# Side-chain substitutions in a nanobody against a stress-response A/B barrel protein

The target was a bacterial stress-response A/B barrel domain-containing protein. Its site combined a helical surface bearing hydrophobic side chains with a strand rich in acidic ones.

Target sequence: MRYICALLLASLLAGCATTQTKQPPKENAMIVHSVFFKLKHDKGSPAETGFLEKAAGLASIPGVGNFQVLKETSPKNHFAFGLSMEFADQAAYDGYNNHPEHVAFVQDIWLNEVEDFQEIDYVPLVK

Starting nanobody: EVQLVESGGGLVQAGGSLRLSCVASGIITDSHQMAWYRQPPGNERDWVATILNVVTKYADSVKGRFTVSRDNAKNTLYLQMNSLEPEDTATYYCWDKYRKIWGQGTLVTVSS

Predicted complex (target, then binder):
């Protein structure tokens, strides 16, 4: 019984250990966070540039990946700019939302200087 | 078409409390910038509080007494009003900046 159980336990443990030693969660669980916005500032003004520079600082928040500040090139809507970024999972996204630097940016900059915006979050479709 | 319906107004004595609710007939999310405004009798509509994501802001006249919050699962924005003063007497309006729509308002009367 012990040696047969040891062989069965070793097989089960090896099987369980193999299952339990799976690679970390795959990168395809990531979240793409997209924001499109129109500023109250005049086009080309120093205040417009200043906002975009402050927004670029969000890239330094832990968990933010592939951060971009974007400019619209086609006149299909009134959102002249965008932000794009990626998070490994929901916990990283929640960490960003609650991070003091993000909270301060929303309170001191965003709420004062953004006229209108929309957000869309995506996950990659498989493939 | 989404509508906002405020409730919870009424007559309250100075020093009292009220909790206002604003129920949206559509989905609200953390990305919806929403606010409370109030219009005192015979006056213009004044900003009271704003919420966007986890961030709240308040007019100086209500800081420390009022708290804005929301429950997205219930599509509801709240205004907890404490230590009410006669100067808080107004019709209170919910504003959804994302949809650019107003509620119909709820009257709050604070008596001395």
């Amino acid at each position: 019984m012990r040696y047969i159980c040891a062989l069965l336990l070793a097989s089960l443990l090896a099987g369980c250990a193999t299952t339990q030693t799976k690679q970390p969660p795959k990168e395809n669980a990531m979240i793409v966070h997209s924001v499109f916005f129109k500023l109250k500032h005049d086009k080309g003004s120093p205040a417009e540039t200043g906002f975009l520079e402050k927004a670029a600082g969000l890239a330094s928040i832990p968990g933010v990946g592939n951060f971009q500040v974007l400019k619209e090139t086609s006149p299909k809507n009134h959102f002249a700019f965008g932000l794009s970024m990626e998070f490994a999972d929901q916990a990283a996204y929640d960490g960003y939302n609650n991070h003091p630097e993000h909270v301060a940016f929303v309170q001191d900059i965003w709420l004062n200087e953004v006229e209108d915006f929309q957000e869309i979050d995506y996950v990659p479709l498989v493939k | 078409e989404v509508q906002l319906v405020e409730s919870g107004g009424g007559l309250v004595q100075a020093g009292g409390s009220l909790r206002l609710s604003c129920v949206a007939s559509g989905i609200i999310t953390d990305s919806h910038q929403m606010a409370w405004y109030r219009q005192p009798p015979g006056n213009e509509r004044d900003w009271v509080a704003t919420i966007l994501n986890v961030v709240t802001k308040y007019a100086d006249s209500v800081k420390g007494r009022f708290t804005v919050s929301r429950d997205n699962a219930k599509n509801t924005l709240y205004l907890q009003m404490n230590s009410l003063e006669p100067e808080d007497t107004a019709t209170y309006y919910c504003w959804d900046k994302y949809r650019k729509i107003w509620g119909q308002g709820t009257l709050v009367t604070v008596s001395s």

Residues were numbered sequentially along each chain, without an antibody numbering scheme. The nanobody's CDR2 initially lay against the target's helical residues Val103, Val106, Gln107 and Leu111, while CDR3 and part of CDR1 met the strand from Glu115 to Glu119. All structures and outcomes were computed, and none was tested by experiment. Each mutant was compared with the parent sequence, meaning the best design up to that point.

## 1. Positions 55 and 57

The first mutant had serine in place of Val55 and arginine in place of Lys57. The valine had rested on target Val103, Val106 and Gln107; the lysine had lain against Gln107 and Leu111 and hydrogen-bonded to Asn112. Predicted binding was much weaker, and no reliable pose emerged. Lost hydrophobic cover was a plausible cause, although neither substitution was isolated.

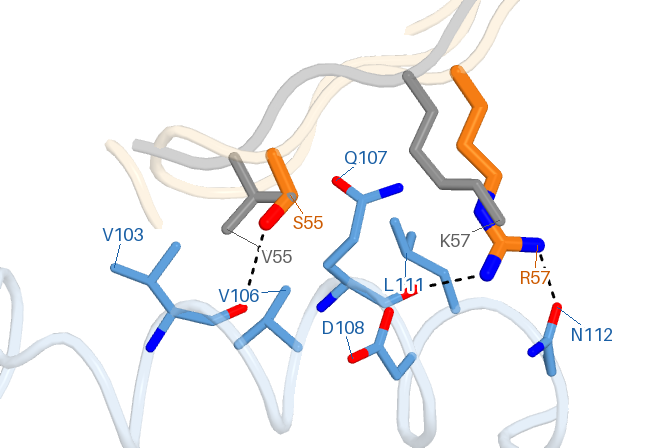
Binder Ser55 and Arg57 near target Val103, Val106, Gln107, Leu111 and Asn112, with old side chains gray, new ones orange and target residues blue. Here and below, any dashes link polar atoms that lie close in one sampled model; the description keeps to bonds found in a majority of the models.

## 2. Position 33

Methionine was put in place of Gln33, which had contacted target Leu111. The modelled interface deteriorated, leaving the binder's placement uncertain. Despite its hydrophobic neighbour, this position may have needed glutamine's polar amide.

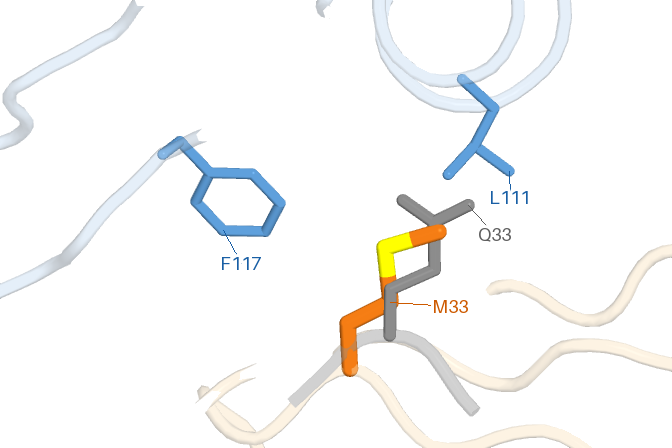
Methionine in place of Gln33, beside target Leu111 and Phe117.

## 3. Positions 31 and 97

This mutant carried threonine in place of Ser31, which had leaned on target Glu119, and tyrosine in place of Lys97, which had hydrogen-bonded to the backbone of target Glu115. The modelled interaction became far weaker, with no dependable pose. A rigid ring might not have reproduced lysine's bond, but the threonine could also have contributed.

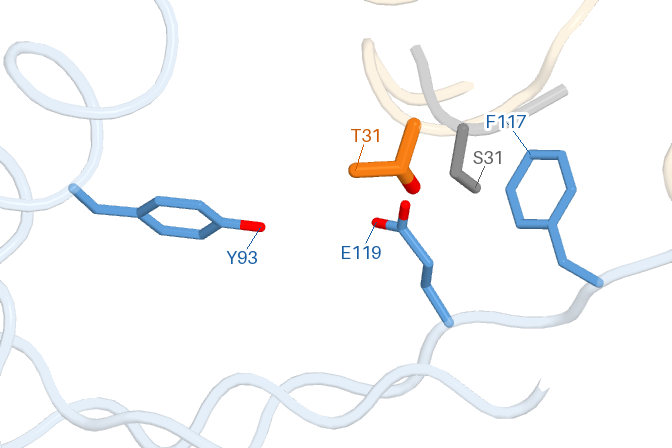
Threonine in place of Ser31, near target Tyr93, Phe117 and Glu119.

## 4. Position 52

Glycine was tried in place of Leu52, which had nestled among target Val106, Leu111 and Phe117. The modelled interface deteriorated sharply, and the binder could not be placed with confidence. Removing the side chain probably emptied the hydrophobic centre of the interface and may have loosened CDR2.

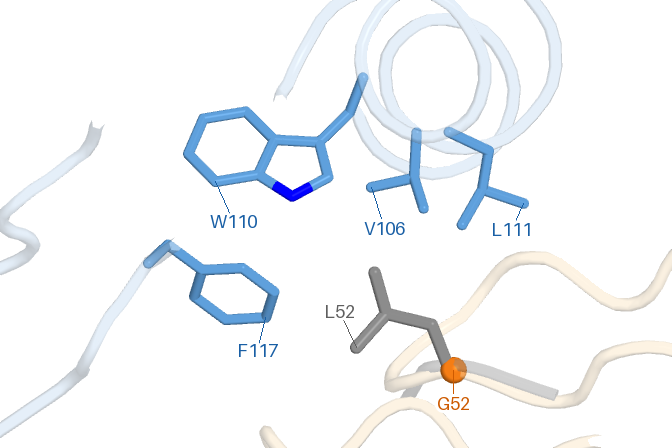
Glycine in place of Leu52, laid onto the parent's pose beside target Val106, Trp110, Leu111 and Phe117.

## 5. Positions 31 and 98

Glycine in place of Ser31 accompanied arginine in place of Tyr98; the old residues had contacted target Glu119 and Gln118, respectively. Predicted binding was stronger, and both substitutions entered the parent sequence. Arg98 kept the Gln118 contact, while Gly31 only grazed target Phe117 and Glu119. Target Gln107 lost its packing with binder Lys57 but gained a hydrogen bond involving the backbone of binder Thr56, suggesting a favorable resettling that either substitution could have caused.

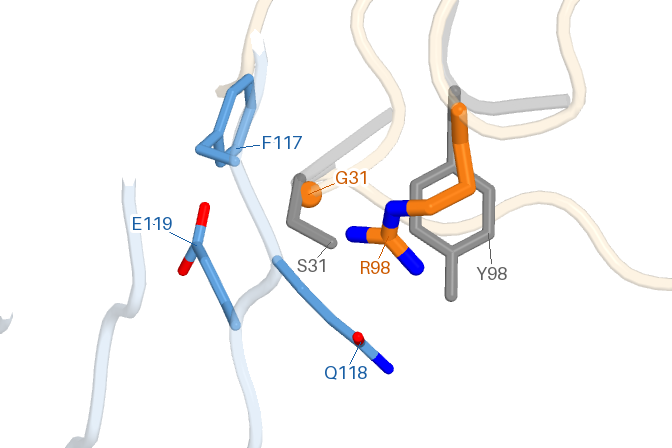
The Gly31 and Arg98 substitutions, with target Phe117, Gln118 and Glu119.

## 6. Positions 54 and 55

Leucine went in place of Val54, which had brushed target Asn97, Asn98 and Val103, and serine in place of Val55, which had covered target Val103, Val106 and Gln107. Predicted binding fell steeply, and no trustworthy pose was found. Both mutants containing Ser55 had thus fared badly, hinting at a need for a nonpolar side chain there.

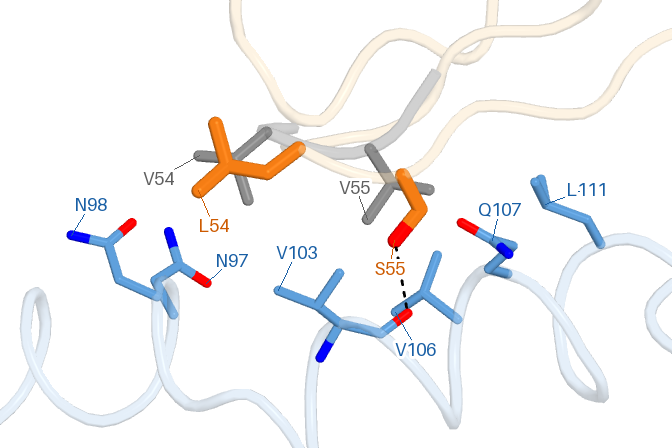
The Leu54 and Ser55 substitutions, with target Asn97, Asn98, Val103, Val106 and Gln107.

## 7. Position 100

Serine was introduced in place of Lys100, the salt-bridge partner of target Asp116. The modelled interaction got weaker. The serine made no lasting contact, and a new hydrogen bond from binder Arg98 to the backbone of target Phe117 apparently did not repay the lost charge pairing.

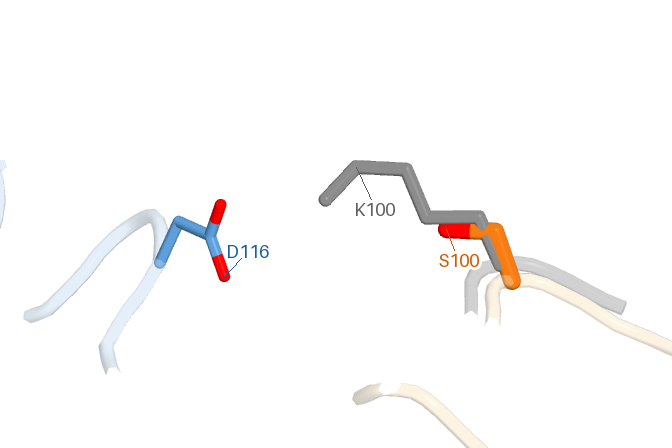
Serine in place of Lys100, with target Asp116.

## 8. Position 53

This mutant had histidine in place of Asn53, which had hydrogen-bonded to target Asn97. The modelled interface improved, and the substitution was carried forward. His53 instead lay against target Glu119 and hydrogen-bonded to it. The imidazole ring probably suited this acidic residue by offering both a donor and a broad packing face.

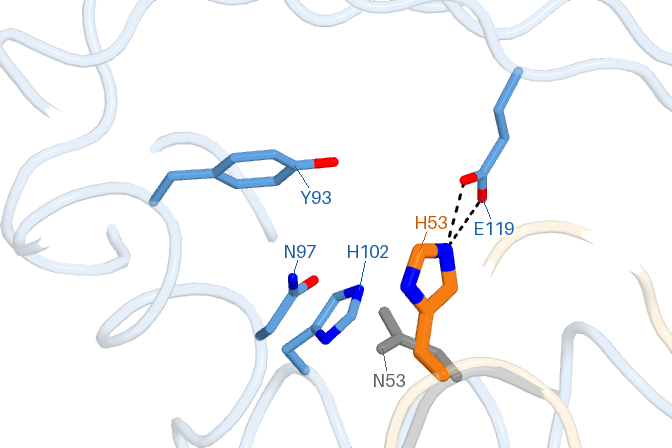
Histidine in place of Asn53, among target Tyr93, Asn97, His102 and Glu119.

## 9. Positions 31 and 56

Leucine in place of Gly31 was paired with serine in place of Thr56. The glycine had skimmed target Phe117 and Glu119, and the threonine's backbone had bonded to target Gln107. A large deterioration of the modelled interface followed. Leu31 found no stable partner, and Ser56 scarcely reached Gln107. Binder Gln33 gained a hydrogen bond to Glu119, but it and binder Thr50 left target Leu111, and binder Lys97 lost its bond to target Glu115. Such scattered losses suggested a shift of the whole binder.

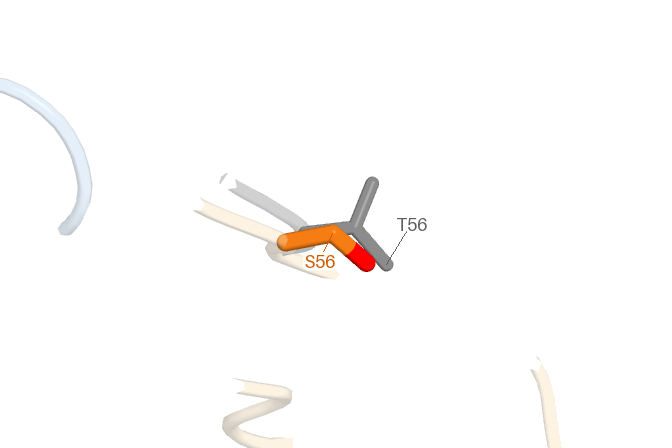
Serine in place of Thr56, with no target residue near enough to draw.

## 10. Positions 52 and 54

Methionine stood in place of Leu52, then seated on target Leu111 and Phe117, and isoleucine in place of Val54, marginally in contact with target Asn97, Asn98 and Val103. Predicted binding was far weaker, and the pose was unresolved. Since both substitutions preserved hydrophobicity, shape or size probably mattered at one or both positions.

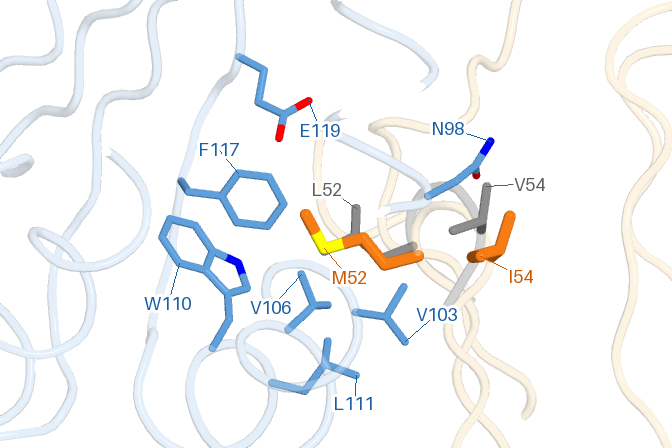
The Met52 and Ile54 substitutions, with target Asn98, Val103, Val106, Leu111 and Phe117.

## 11. Positions 30 and 97

Asparagine appeared in place of both Asp30, which had no persistent target contact, and Lys97, which had bonded to the backbone of target Glu115. The modelled interaction weakened. Position 30 remained unengaged, and the binder's Asn97 only brushed target Glu115 and Asp116, probably being too short to keep the bond.

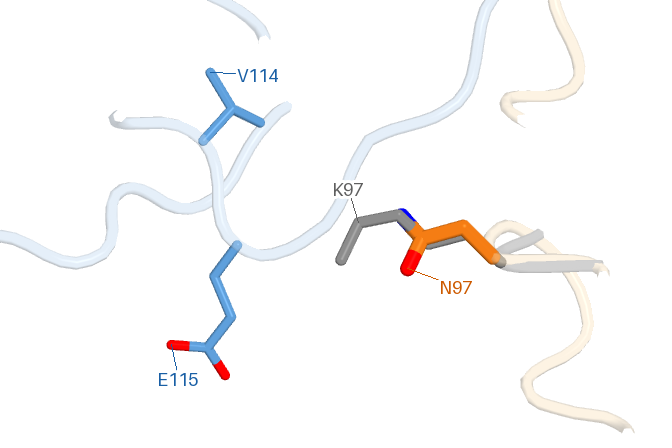
Asparagine in place of Lys97, near target Val114 and Glu115.

## 12. Positions 31 and 54

The substitutions were aspartate in place of Gly31, which had grazed target Phe117 and Glu119, and threonine in place of Val54, which had grazed target Asn97, Asn98 and Val103. Predicted binding was stronger, and this mutant became the parent sequence. Asp31 packed against Glu119, Thr54 retained valine's light contacts, and binder Thr50 left target Leu111. These contacts did not readily explain the gain, especially as they brought two acidic residues together.

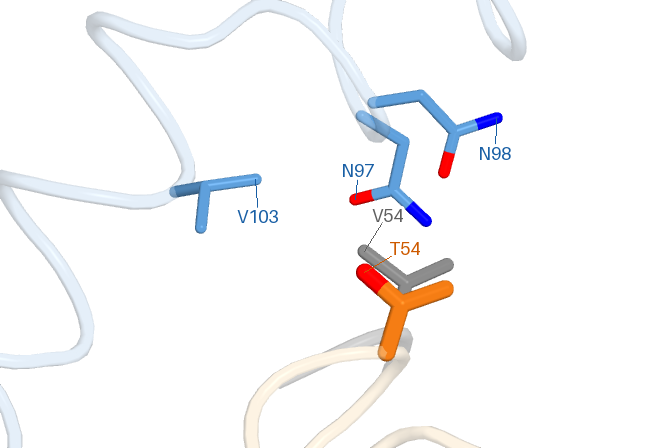
Threonine in place of Val54, beside target Asn97, Asn98 and Val103.

## 13. Positions 32 and 98

Asparagine was put in place of both His32, which lacked a regular target partner, and Arg98, by then only lightly touching target Phe117 and Gln118. The modelled interface deteriorated greatly. Binder Asn32 stayed unengaged, while binder Asn98 and Lys97 settled on Phe117. Hydrogen bonds from binder His53 and Thr56 to target Glu119 and Gln107 disappeared, and binder Asp31 approached target Asp121. Lost bonds and charge repulsion plausibly outweighed the new packing.

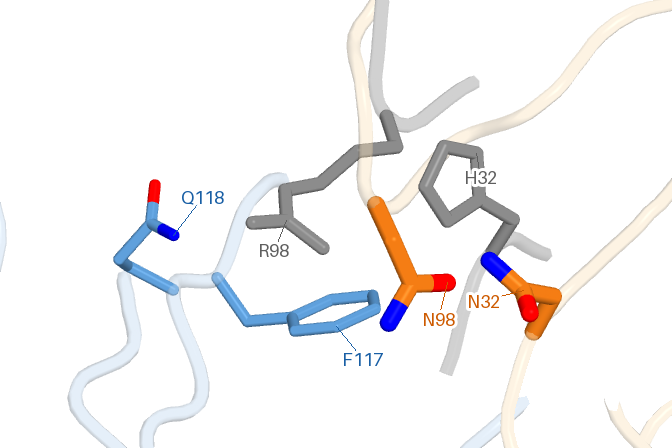
Asparagine in place of His32 and Arg98, with target Phe117 and Gln118.

## 14. Position 98

Asparagine in place of Arg98, that light contact with target Phe117 and Gln118, was next tested alone. Predicted binding was weaker. The asparagine again lay on Phe117, which binder Leu52 no longer covered. Binder Asp31 and His53 turned toward target Asn97, losing packing and a hydrogen bond, respectively, with target Glu119, while binder Gln33 bonded to target Trp110. The exchange appeared unfavorable, and the milder decline implied that replacing His32 had added to the previous loss.

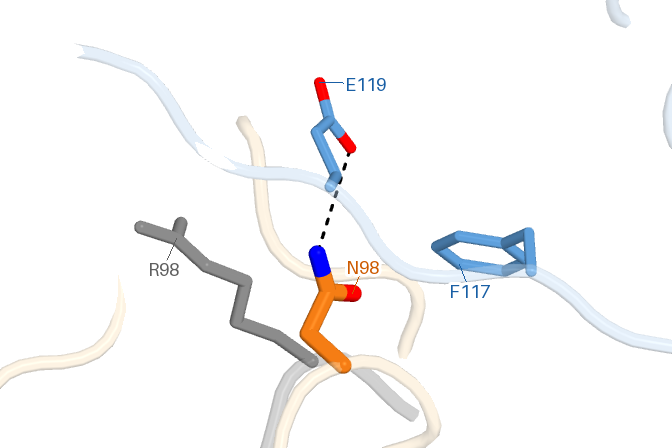
Asparagine in place of Arg98 near target Phe117 and Glu119, with the old binder laid onto the new pose.

## 15. Positions 31 and 98

Glycine in place of Asp31, which had rested on target Glu119, was combined with asparagine in place of Arg98, the loose neighbour of target Phe117 and Gln118. The modelled interaction was essentially unchanged, and the parent sequence was retained. Gly31 made only glancing contacts. Binder Asn98 packed against Phe117, hydrogen-bonded to its backbone and made a backbone hydrogen bond with Gln118. Binder Thr54 gained a bond to the backbone of target Asn97, while binder Thr56 lost its bond to target Gln107. The effect at position 98 thus seemed to depend on residue 31.

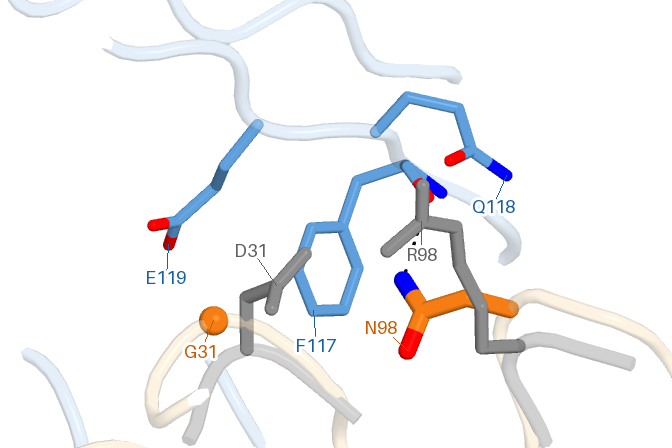
The Gly31 and Asn98 substitutions, with target Phe117, Gln118 and Glu119.

## 16. Positions 97 and 100

This mutant had arginine in place of Lys97 and histidine in place of Lys100, previously the partners of the target's Glu115 backbone and Asp116. The modelled interface deteriorated. Arg97 took over the Asp116 salt bridge, lay on target Phe117 and bonded to its backbone, whereas His100 hardly reached Asp116. One arginine apparently could not replace two separately anchored lysines.

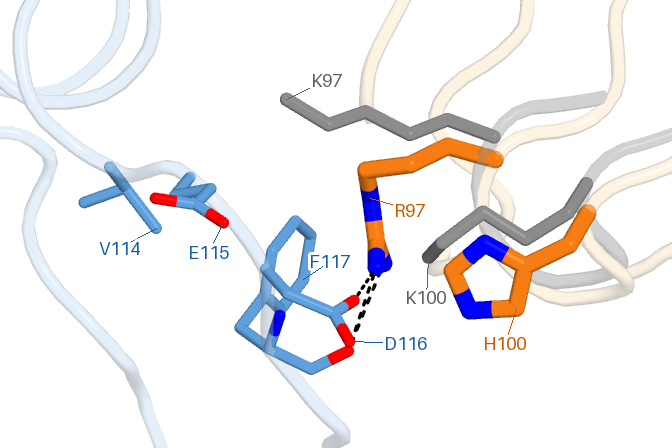
The Arg97 and His100 substitutions, with target Val114, Glu115, Asp116 and Phe117.

## 17. Positions 31 and 53

Glycine was introduced in place of both Asp31 and His53, each of which had contacted target Glu119, the histidine also through a hydrogen bond. The modelled interaction became much weaker. Gly31 skimmed the surface and Gly53 held no contact, although binder Thr50 regained target Leu111. Because Gly31 had been tolerated before, loss of the histidine was the likelier cause.

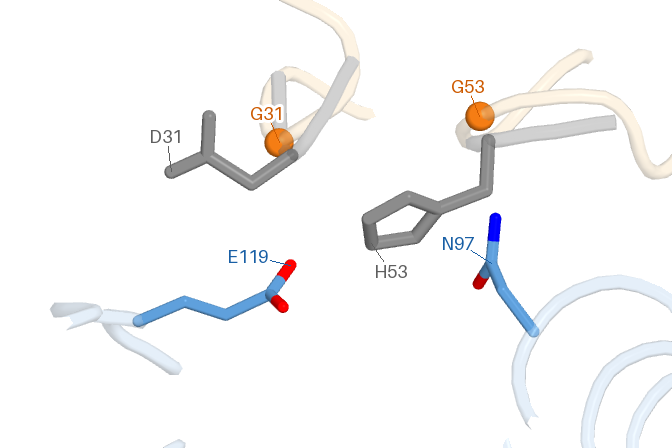
Glycine in place of Asp31 and His53, near target Asn97 and Glu119.

## 18. Positions 31 and 52

Asparagine went in place of Asp31, which had adjoined target Glu119, and methionine in place of Leu52, which had sat among target Val106, Leu111 and Phe117. Predicted binding was much weaker, without a credible pose. Both Met52 mutants had behaved this way, suggesting that branched leucine fitted better, though methionine was never tested alone.

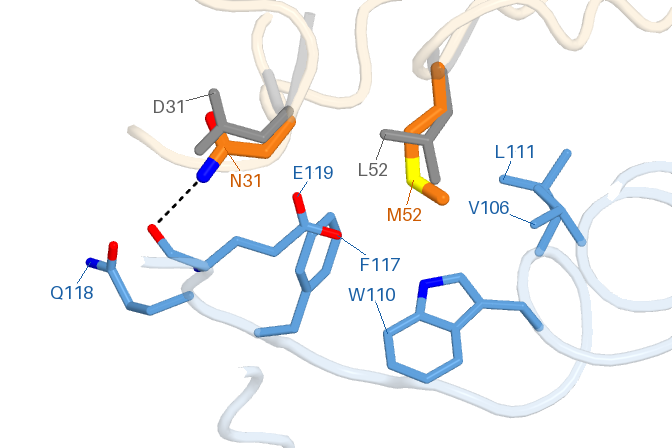
The Asn31 and Met52 substitutions, with target Val106, Leu111, Phe117 and Glu119.

## The resulting design and the preferences of the site

The best design was mutant 12, whose predicted binding was far stronger than the starting nanobody's and whose interface was confidently modelled. It carried aspartate in place of Ser31, histidine in place of Asn53, threonine in place of Val54 and arginine in place of Tyr98.

Final sequence: EVQLVESGGGLVQAGGSLRLSCVASGIITDDHQMAWYRQPPGNERDWVATILHTVTKYADSVKGRFTVSRDNAKNTLYLQMNSLEPEDTATYYCWDKRRKIWGQGTLVTVSS

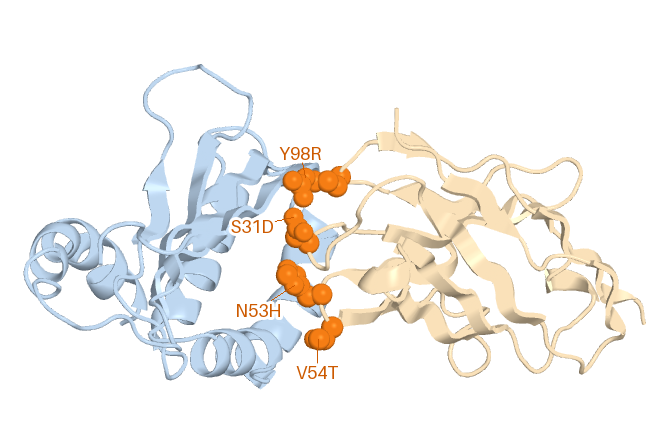
The final complex, with the target pale blue, the binder pale orange and side chains differing from the start as orange spheres.

The predictions favored a hydrophobic centre with polar anchors around it. At the centre, binder Leu52 covered target Val106, Leu111 and Phe117, beside a compact nonpolar Val55 on the helix. Binder Gln33 and Lys57 also lay on Leu111, and the binder's Thr56 backbone bonded to target Gln107. Along the target's acidic strand, the models favored histidine at 53 for Glu119, and long, positive lysines at 97 and 100 for the Glu115 backbone and Asp116. Binder positions 31, 54 and 98 allowed some variation, although their gains came only in pairs of substitutions.

The predictions disfavored glycine at 52, methionine at 33, serine at 100, and asparagine at 98 alongside Asp31. On the less certain evidence of paired substitutions, they also argued against methionine at 52, glycine at 53, serine at 55, bulky leucine at 31, and replacing the binder's His32 or Lys97.